Client: The target is a bacterial type II toxin-antitoxin system toxin of the RelE/ParE family, and the binder is a 94-residue minibinder.
Target sequence: MVAELIIAPEAQQDVDEAYYWYENRRLGLGEEFLGCVDACIQAICRMPELHSKVHEEYRRALVRRFPYAIFYEYTGGKVTVYCIFHASRDPKKWRNRLV
Starting binder sequence, our first baseline: NPKAKLDAKKMTPEEFAKAYKKEYKKLRKEGYSKEEIKNWAVKKLKSLSSEELQNHLEAAAGEVTSEEDLDMLDVMTQAVEELLEANYERRKSQ

Backbone model:
């Protein structure tokens, strides 16, 4: 089990933006998205080294159902979530956030 | 196209994703369960490395254009997660 979980403020903003987008598509769809994000974070905390590093120390886990990826780092028993981006977005956007 | 050949070794992730989306819809119309389609996808992807699997899943995410495509992506995600876990366990045992 991971000793500590940190969600960066920018990652929370990423979630809020996606939530709004899905709620505008259908009432309640944003809540389904949040549930899948929470489940993905729980899975990361259960097996933080399952996902390969994609750049330096950053790892990427894919959210169930929704086309989103969670970018995180695992070090010293701590998981830090840095951003949550649409998986098909321009790589420059998530690289700029991580680099 | 009534019969798409899915060969992950001979297709780009984007080509595979487009073919998978079409085949997923066809198989669902024919009455195949999501679990059956997941198992079929596992077989089609099992030769891929963890990096290749993640690239394929990203490409499949790019094929989501409507809410009904979320189930298609979920099935692909489940298949890739199963293979990622198998690859990880194999690496750990070496």
């Amino acid at each position: 089990m991971v000793a500590e979980l940190i969600i960066a403020p920018e990652a929370q903003q990423d979630v809020d933006e996606a939530y709004y987008w899905y709620e505008n598509r259908r009432l309640g769809l944003g809540e389904e998205f949040l549930g899948c994000v929470d489940a993905c974070i729980q899975a990361i905390c259960r097996m933080p080294e399952l996902h390969s590093k994609v750049h330096e120390e950053y790892r990427r886990a894919l959210v169930r159902r929704f086309p989103y990826a969670i970018f995180y780092e695992y070090t010293g028993g701590k998981v830090t979530v840095y951003c949550i981006f649409h998986a098909s977005r321009d790589p420059k956007k998530w690289r700029n956030r991580l680099v | 196209n009534p019969k798409a050949k899915l060969d992950a070794k001979k297709m780009t992730p984007e080509e595979f994703a487009k073919a998978y989306k079409k085949e997923y819809k066809k198989l669902r119309k024919e009455g195949y369960s999501k679990e059956e389609i997941k198992n079929w996808a596992v077989k089609k992807l099992k030769s891929l490395s963890s990096e290749e699997l993640q690239n394929h899943l990203e490409a499949a995410a790019g094929e989501v254009t409507s809410e009904e495509d979320l189930d298609m992506l979920d099935v692909m995600t489940q298949a890739v997660e199963e293979l990622l876990e198998a690859n990880y366990e194999r690496r750990k045992s070496q």
The structures and the binding outcomes we discuss are all computed, not measured.

Client: I would like to know how the L70E + L84I design compares with the baseline in its affinity for the target. Both residues are on the binder's helix 4: L70 lies against target R65 and F66, while L84 only grazes target L50 and H51.

Consultant: It is predicted to fall far short, so the baseline stays. The model gives no dependable placement for either new side chain, so there are no new contacts to read. One plausible factor is that E70 puts a charge where an oily side chain met the aromatic F66, but the pair was tested together and the blame can't be divided.

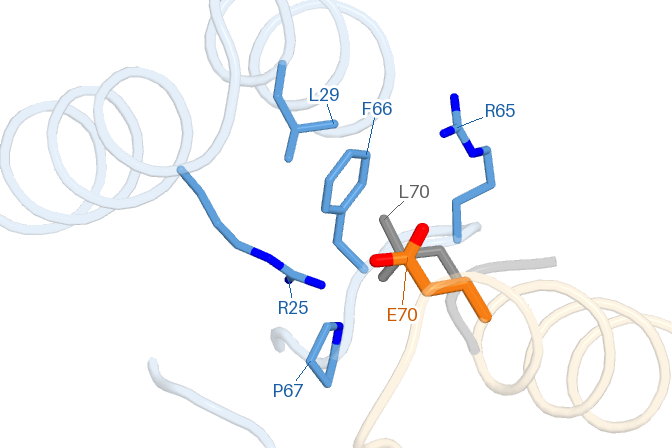
Close-up of L70E, with the old side chain in gray, the new one in orange and target residues including R65 and F66 in blue. Each close-up shows one of several predicted models, with close polar atoms joined by dashes; some don't hold up in repeat predictions, and the text doesn't count them.

Client: What happens to binding if we go with Q78K + E81I? Both are further along helix 4. Q78 packs against target R64, and E81 has only slight contact with target L62 and R64.

Consultant: Predicted binding gets much weaker, and the baseline is unchanged. Again neither new side chain is placed reliably. Both substitutions make the binder's charge less favorable near the positively charged R64, one by adding a lysine and the other by removing an acid. That may be the problem, though the two effects can't be separated.

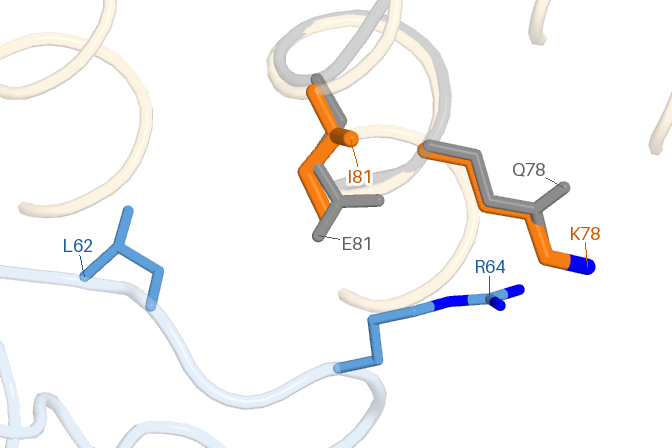
Close-up of Q78K + E81I beside target L62 and R64.

Client: Does L84M on its own strengthen the binding of the binder to the target? L84 is the helix 4 residue that just grazes target L50 and H51.

Consultant: No, predicted binding stays about the same, and the baseline keeps its leucine. M84 now packs on target L50, and L73, elsewhere on helix 4, picks up target R65. Leucine and methionine are both oily and similar in size, which probably explains why so little changes.

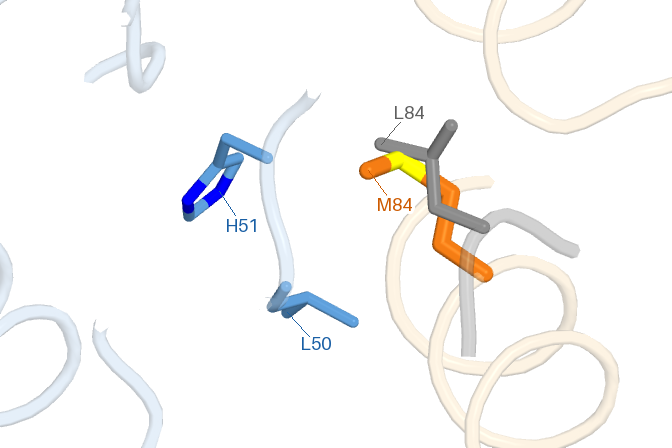
Close-up of L84M near target L50 and H51.

Client: How does the E58W + A61M design compare with the baseline in affinity? These two are on helix 3. E58 packs on target R60 and forms a salt bridge with it, and the binder's A61 packs on target P67.

Consultant: It is expected to be far weaker than the baseline, which therefore stands. The model can't settle either side chain at the interface. Both replacements are bulkier than what they replace, so crowding is possible, but the contacts can't confirm it or say which substitution matters more.

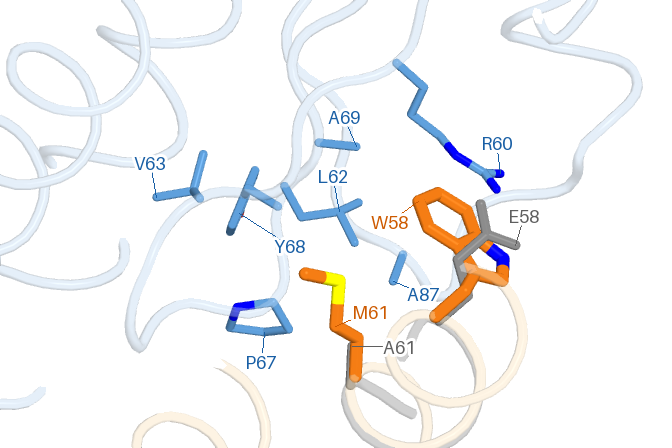
Close-up of E58W + A61M with target residues including R60, L62 and P67.

Client: What happens to binding with L70P + L73F? On helix 4, L70 touches target R65 and F66, and L73 packs on target F66 and P67.

Consultant: It gets much weaker in the prediction, and the baseline is kept. Neither new residue has a trustworthy position. Proline tends to disrupt helices, and this one falls within helix 4, so it is a reasonable suspect. The design doesn't tell us how F73 would do alone.

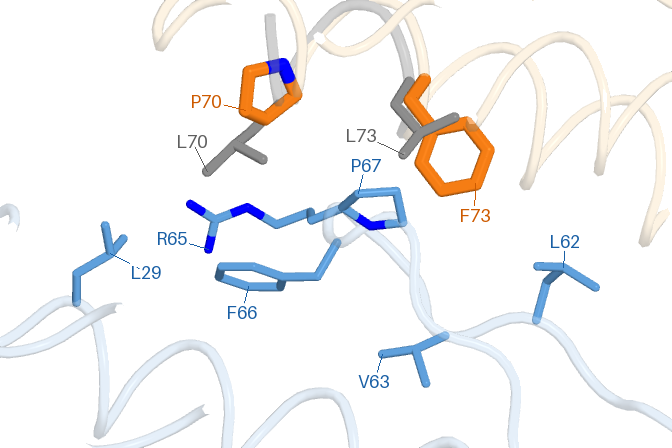
Close-up of L70P + L73F with target residues including R65, F66 and P67.

Client: Does E58F strengthen binding? It would give up the helix 3 glutamate that packs on target R60 and pairs with its charge.

Consultant: Yes, it is predicted to strengthen binding, and E58F becomes part of the new baseline. F58 still packs on target R60 and also reaches target L62, A69 and A87. The binder's A61 and L73 both gain contact with target L62, while E67 loses target L29. The likely reason is that an aromatic ring covers more of this largely oily patch, which seems to outweigh the lost salt bridge.

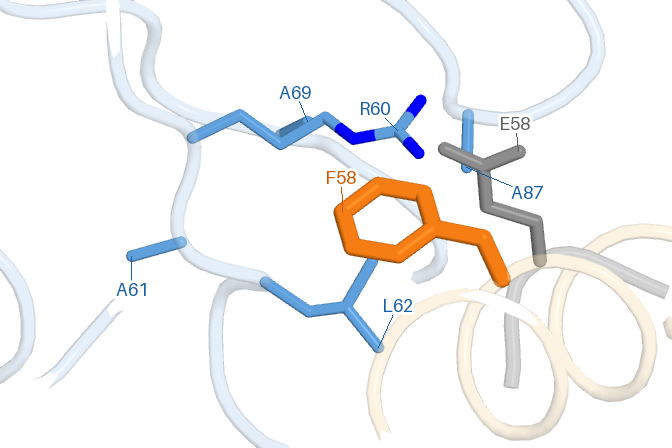
Close-up of E58F with target R60, L62, A69 and A87.

Client: From that baseline, how does L57W + T77Q compare in affinity? L57 on helix 3 packs on target L62, and T77 on helix 4 packs on target R64.

Consultant: It is predicted to fall short, so the baseline holds. Yet both new residues gain contacts. W57 packs on target L62, P67, Y68 and A87, while Q77 packs on L62 and R64 and hydrogen-bonds to the target backbone from L62 through R65. Among the losses, Q54 leaves target H51, the binder's A61 leaves L62 and V64 leaves P67. The large tryptophan may disturb its neighbors, but the contacts don't settle the matter, nor do they separate the two substitutions.

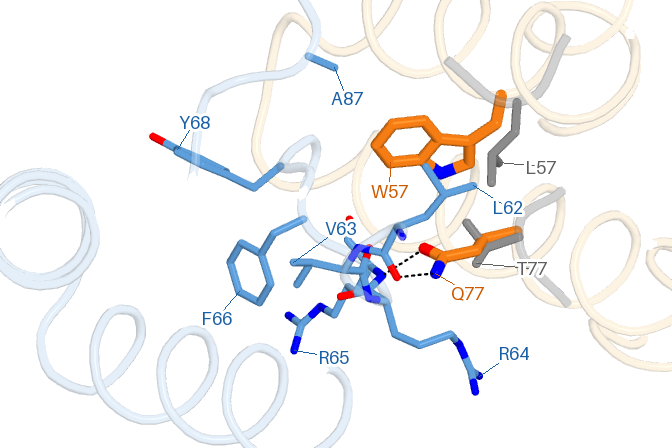
Close-up of L57W + T77Q with target residues including L62, R64 and Y68.

Client: What happens to binding if we go with L73Y? In the current baseline this helix 4 leucine packs on target L62 and P67.

Consultant: The model predicts a large loss, and L73 stays in the baseline. Y73 does hydrogen-bond to the target's backbone at V63, and it packs on R65, F66 and P67. However, it no longer packs on target L62, and neither does the binder's A61. Tyrosine is larger and more polar than leucine, so it may suit this oily spot poorly.

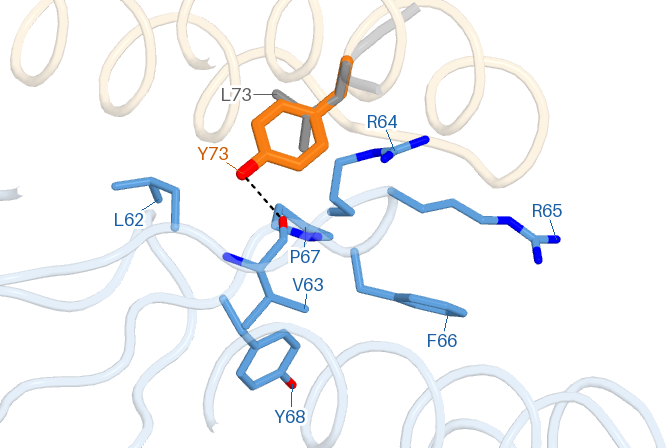
Close-up of L73Y with target residues including L62, V63 and P67.

Client: Does F58A + E81Y strengthen the binding? F58 packs on target R60, L62, A69 and A87, whereas E81 on helix 4 has only faint contact with target L62 and R64.

Consultant: No, predicted binding stays about the same, and the baseline keeps F58 and E81. A58 is left with marginal contact, but Y81 packs on target H51 and hydrogen-bonds to the backbone of L62. The new tyrosine may make up for the missing ring. Equally, F58 may matter less than its contacts suggest, and this pair can't tell us which.

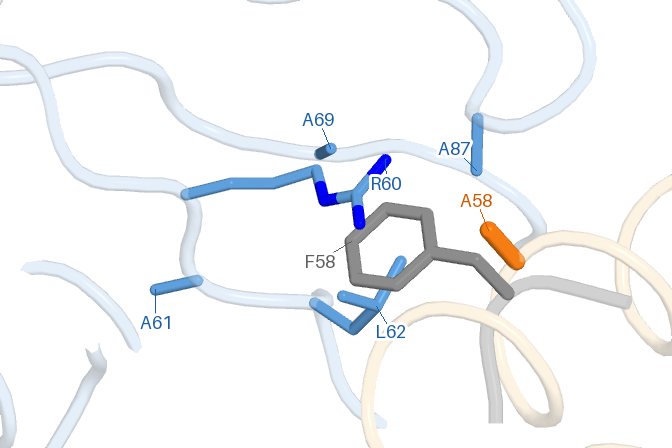
Close-up of F58A with target residues including R60, L62, A69 and A87.

Client: How does Y88V compare with the baseline in affinity? Y88 is near the end of helix 4 and packs on target M47 and L50.

Consultant: It is expected to bind less well, so Y88 remains. V88 only brushes target L50 and no longer packs on M47. Valine is much smaller than tyrosine and has no ring, so it probably leaves this patch less covered.

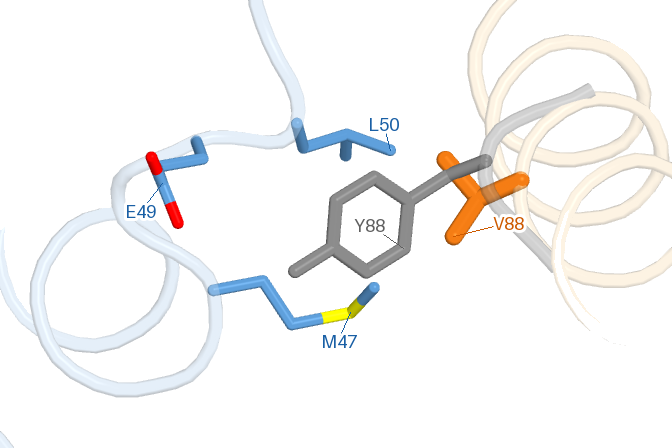
Close-up of Y88V with target M47, E49 and L50.

Client: What happens to binding with V64I? V64 sits in the binder's loop between helices 3 and 4 and packs on target P67.

Consultant: It is predicted to get weaker, and the baseline retains the valine. I64 makes no steady contact with the target. Isoleucine is just as oily but slightly larger, so a poor fit for the extra bulk is one possibility.

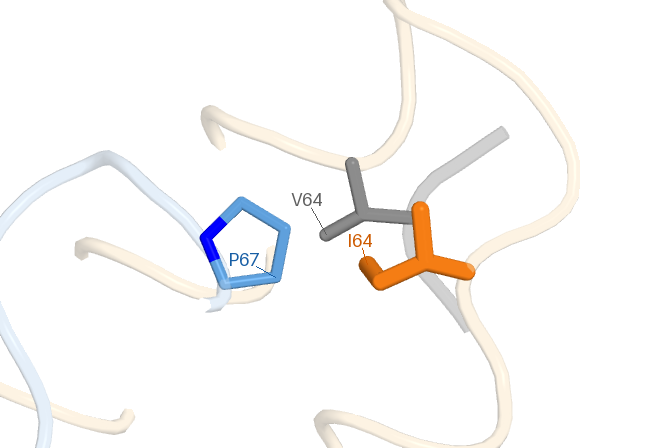
Close-up of V64I beside target P67.

Client: Does N55E + L70F strengthen binding? N55 on helix 3 barely reaches target R60, and L70 on helix 4 now packs on target F66 alone.

Consultant: Yes, the prediction is stronger binding, and both substitutions enter the baseline. F70 packs on target Y22, R65, F66 and P67, and E67 regains target L29. E55 has no steady contact with the target. The broader aromatic surface of F70 is a likely contributor, but since the two were introduced together, the gain can't be assigned to either one.

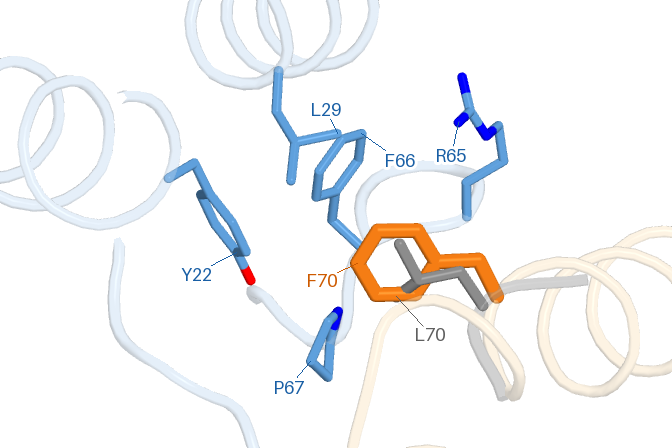
Close-up of L70F with target residues including Y22, R65, F66 and P67.

Client: With that baseline, how does F70E compare in affinity? It would replace the ring that packs on target Y22, R65, F66 and P67.

Consultant: It is predicted to fall far short, so F70 stays. E70 keeps only target P67. The salt bridge between E67 and target R26 disappears, as does V64's contact with P67, and the binder's A61 swaps target L62 for A87. There are small gains elsewhere, with T77 reaching L62 and the backbone of E51 hydrogen-bonding to target S52. A charged, non-aromatic side chain is probably a poor substitute among these rings.

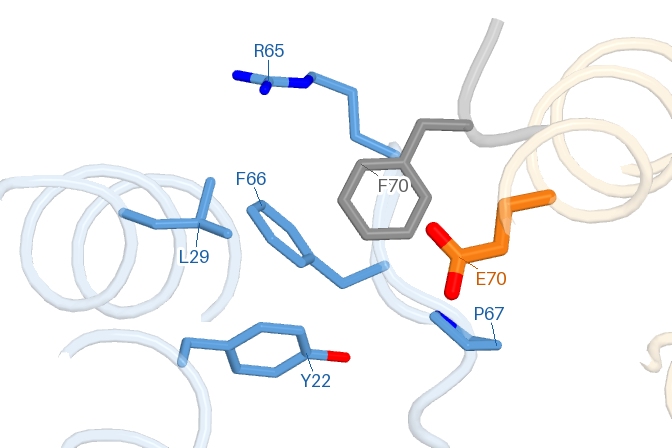
Close-up of F70E with target residues including Y22, R65, F66 and P67.

Client: What happens to binding if we go with A61F? The binder's A61, on helix 3, packs on target L62 and P67.

Consultant: Binding gets much weaker in the prediction, and the baseline keeps its alanine. F61 holds both contacts and adds target Y68 and A87, and E55 forms a salt bridge with target R60. The only contact lost is L73's with L62. A longer contact list clearly doesn't guarantee a better design. Crowding by the large ring is a possible cause, though the contacts don't prove it.

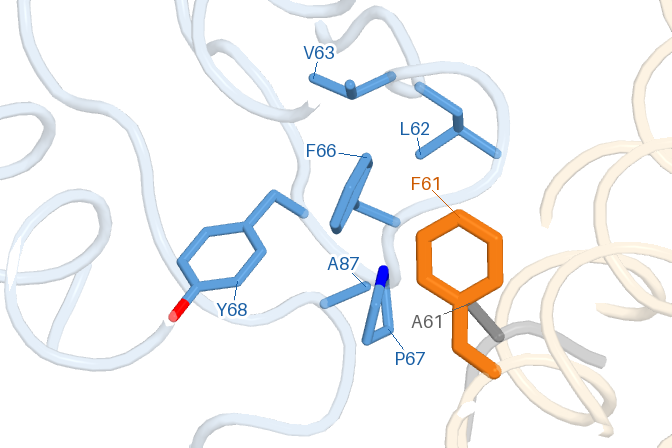
Close-up of A61F with target residues including L62, P67, Y68 and A87.

Client: Does D74W strengthen the binding? D74 on helix 4 forms a salt bridge with target R64 and packs on target R65.

Consultant: No, predicted binding gets much weaker, and D74 is retained. W74 packs on both arginines, but the salt bridge is gone, and T77 and Q78 lose their contacts with R64. Removing a negative charge beside two positive ones likely costs more than the ring returns.

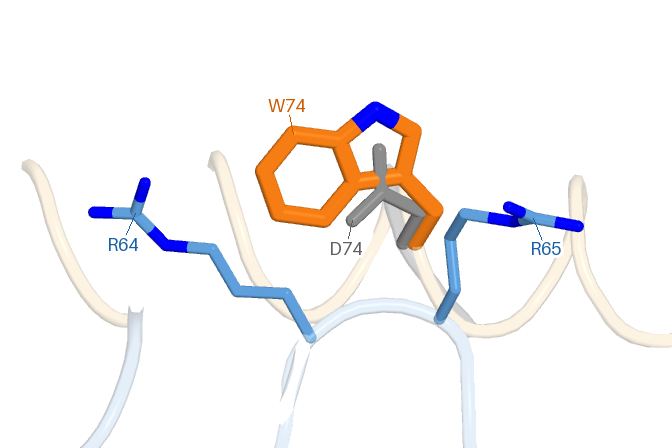
Close-up of D74W beside target R64 and R65.

Client: How does Q54S + E67R compare with the baseline? Q54 on helix 3 packs on target H51 and hydrogen-bonds to the backbone of target S52 and R60. E67 on helix 4 forms a salt bridge with target R26 and packs on L29.

Consultant: It is predicted to bind less well, so neither substitution is adopted. S54 barely touches target R60. R67 still packs on L29 but now sits close to R26, which carries the same charge. E55 does gain a salt bridge with R60. Repulsion at R26 and the shorter side chain at 54 could both contribute, and their shares are unknown.

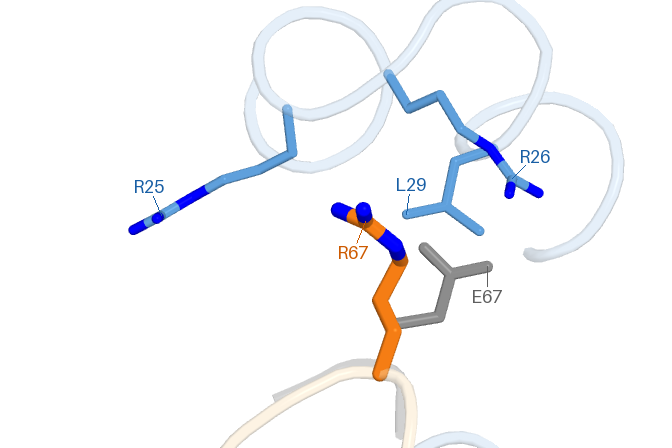
Close-up of E67R with target R25, R26 and L29.

Client: What happens to binding if V64I is tried again, now that the baseline carries E55 and F70? V64 still packs on target P67.

Consultant: It still gets weaker in the prediction, and valine stays. This time I64 keeps its contact with P67, so a lost contact can't be the whole explanation. The slightly larger side chain may simply fit less well, but the contacts don't show why.

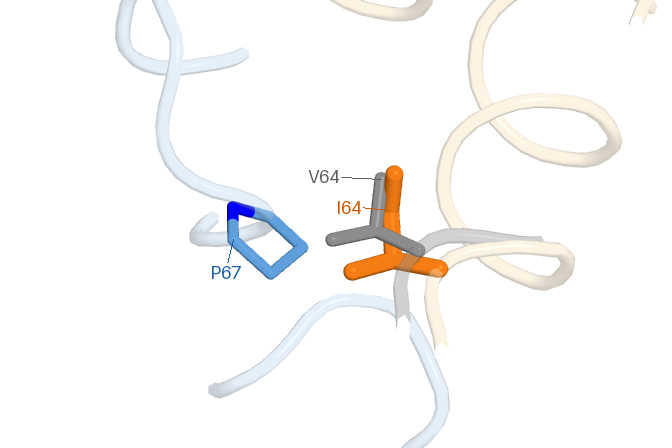
Close-up of V64I in the updated baseline, beside target P67.

Client: Does F70P + L73Y strengthen binding? F70 packs on target Y22, R65, F66 and P67, and L73 packs on L62 and P67.

Consultant: No, predicted binding is much weaker, and the baseline is unchanged. P70 hardly touches R65. Y73 hydrogen-bonds to the backbone of V63 and packs on V63, R65 and P67. Q54 gains S52 and E55 pairs with R60, but F58 loses A69, the binder's A61 loses L62, and E67 loses its salt bridge with R26. Proline's poor fit within a helix and the loss of the ring at 70 are likely factors, alongside a tyrosine that also did badly alone at 73.

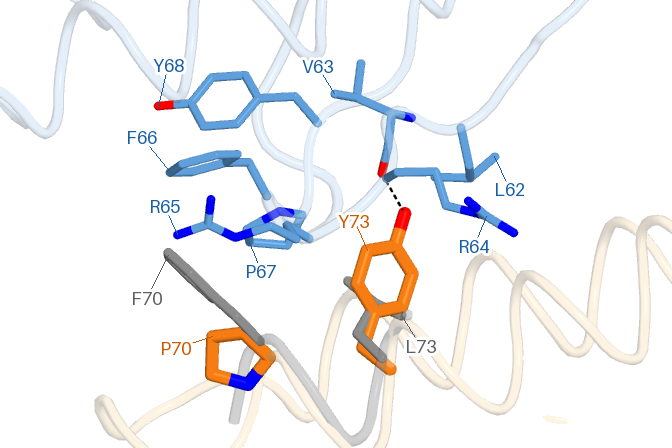
Close-up of F70P + L73Y with target residues including L62, V63, R65 and P67.

Client: Which design is the overall best, then?

Consultant: It is the baseline carrying E58F, N55E and L70F, which is predicted to bind far better than the starting design.
Best design sequence: NPKAKLDAKKMTPEEFAKAYKKEYKKLRKEGYSKEEIKNWAVKKLKSLSSEELQEHLFAAAGEVTSEEDFDMLDVMTQAVEELLEANYERRKSQ

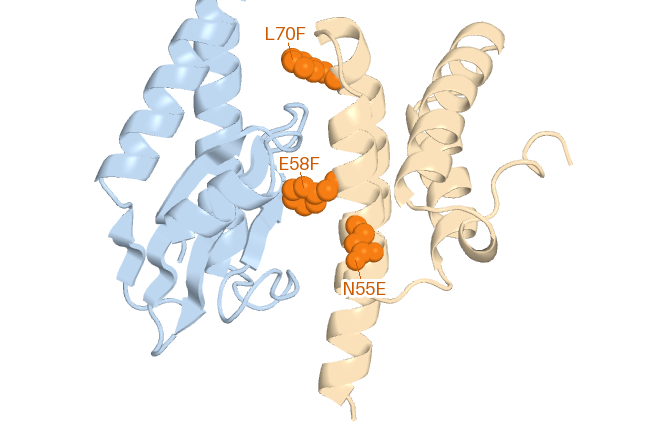
The whole complex, with the target in pale blue, the binder in pale orange and the side chains that differ from the start as orange spheres.

Client: What does this target want from a binder?

Consultant: The predictions favor an oily core flanked by acids. At the core, position 70 favors phenylalanine, which packs among target Y22, R65, F66 and P67. Glutamate there does badly, and proline fails in both pairs that include it. Position 73 favors leucine against L62 and P67, and tyrosine is a poor replacement. Phenylalanine at 58 improves on glutamate, though the even result for F58A + E81Y leaves its importance open.

Size matters too. Position 61 favors a small alanine over phenylalanine, and position 64 favors valine over isoleucine. At the far end of helix 4, Y88 covers M47 and L50 better than valine does, while position 84 accepts leucine or methionine equally.

Around the core, the target's arginines favor negative partners: D74 for R64, and probably E67 for R26, although E67R was tested only alongside Q54S. Avoid adding positive charge near these arginines, placing proline within helix 4, or enlarging a snug position just to collect contacts. Several designs gained contacts and were still predicted to bind worse.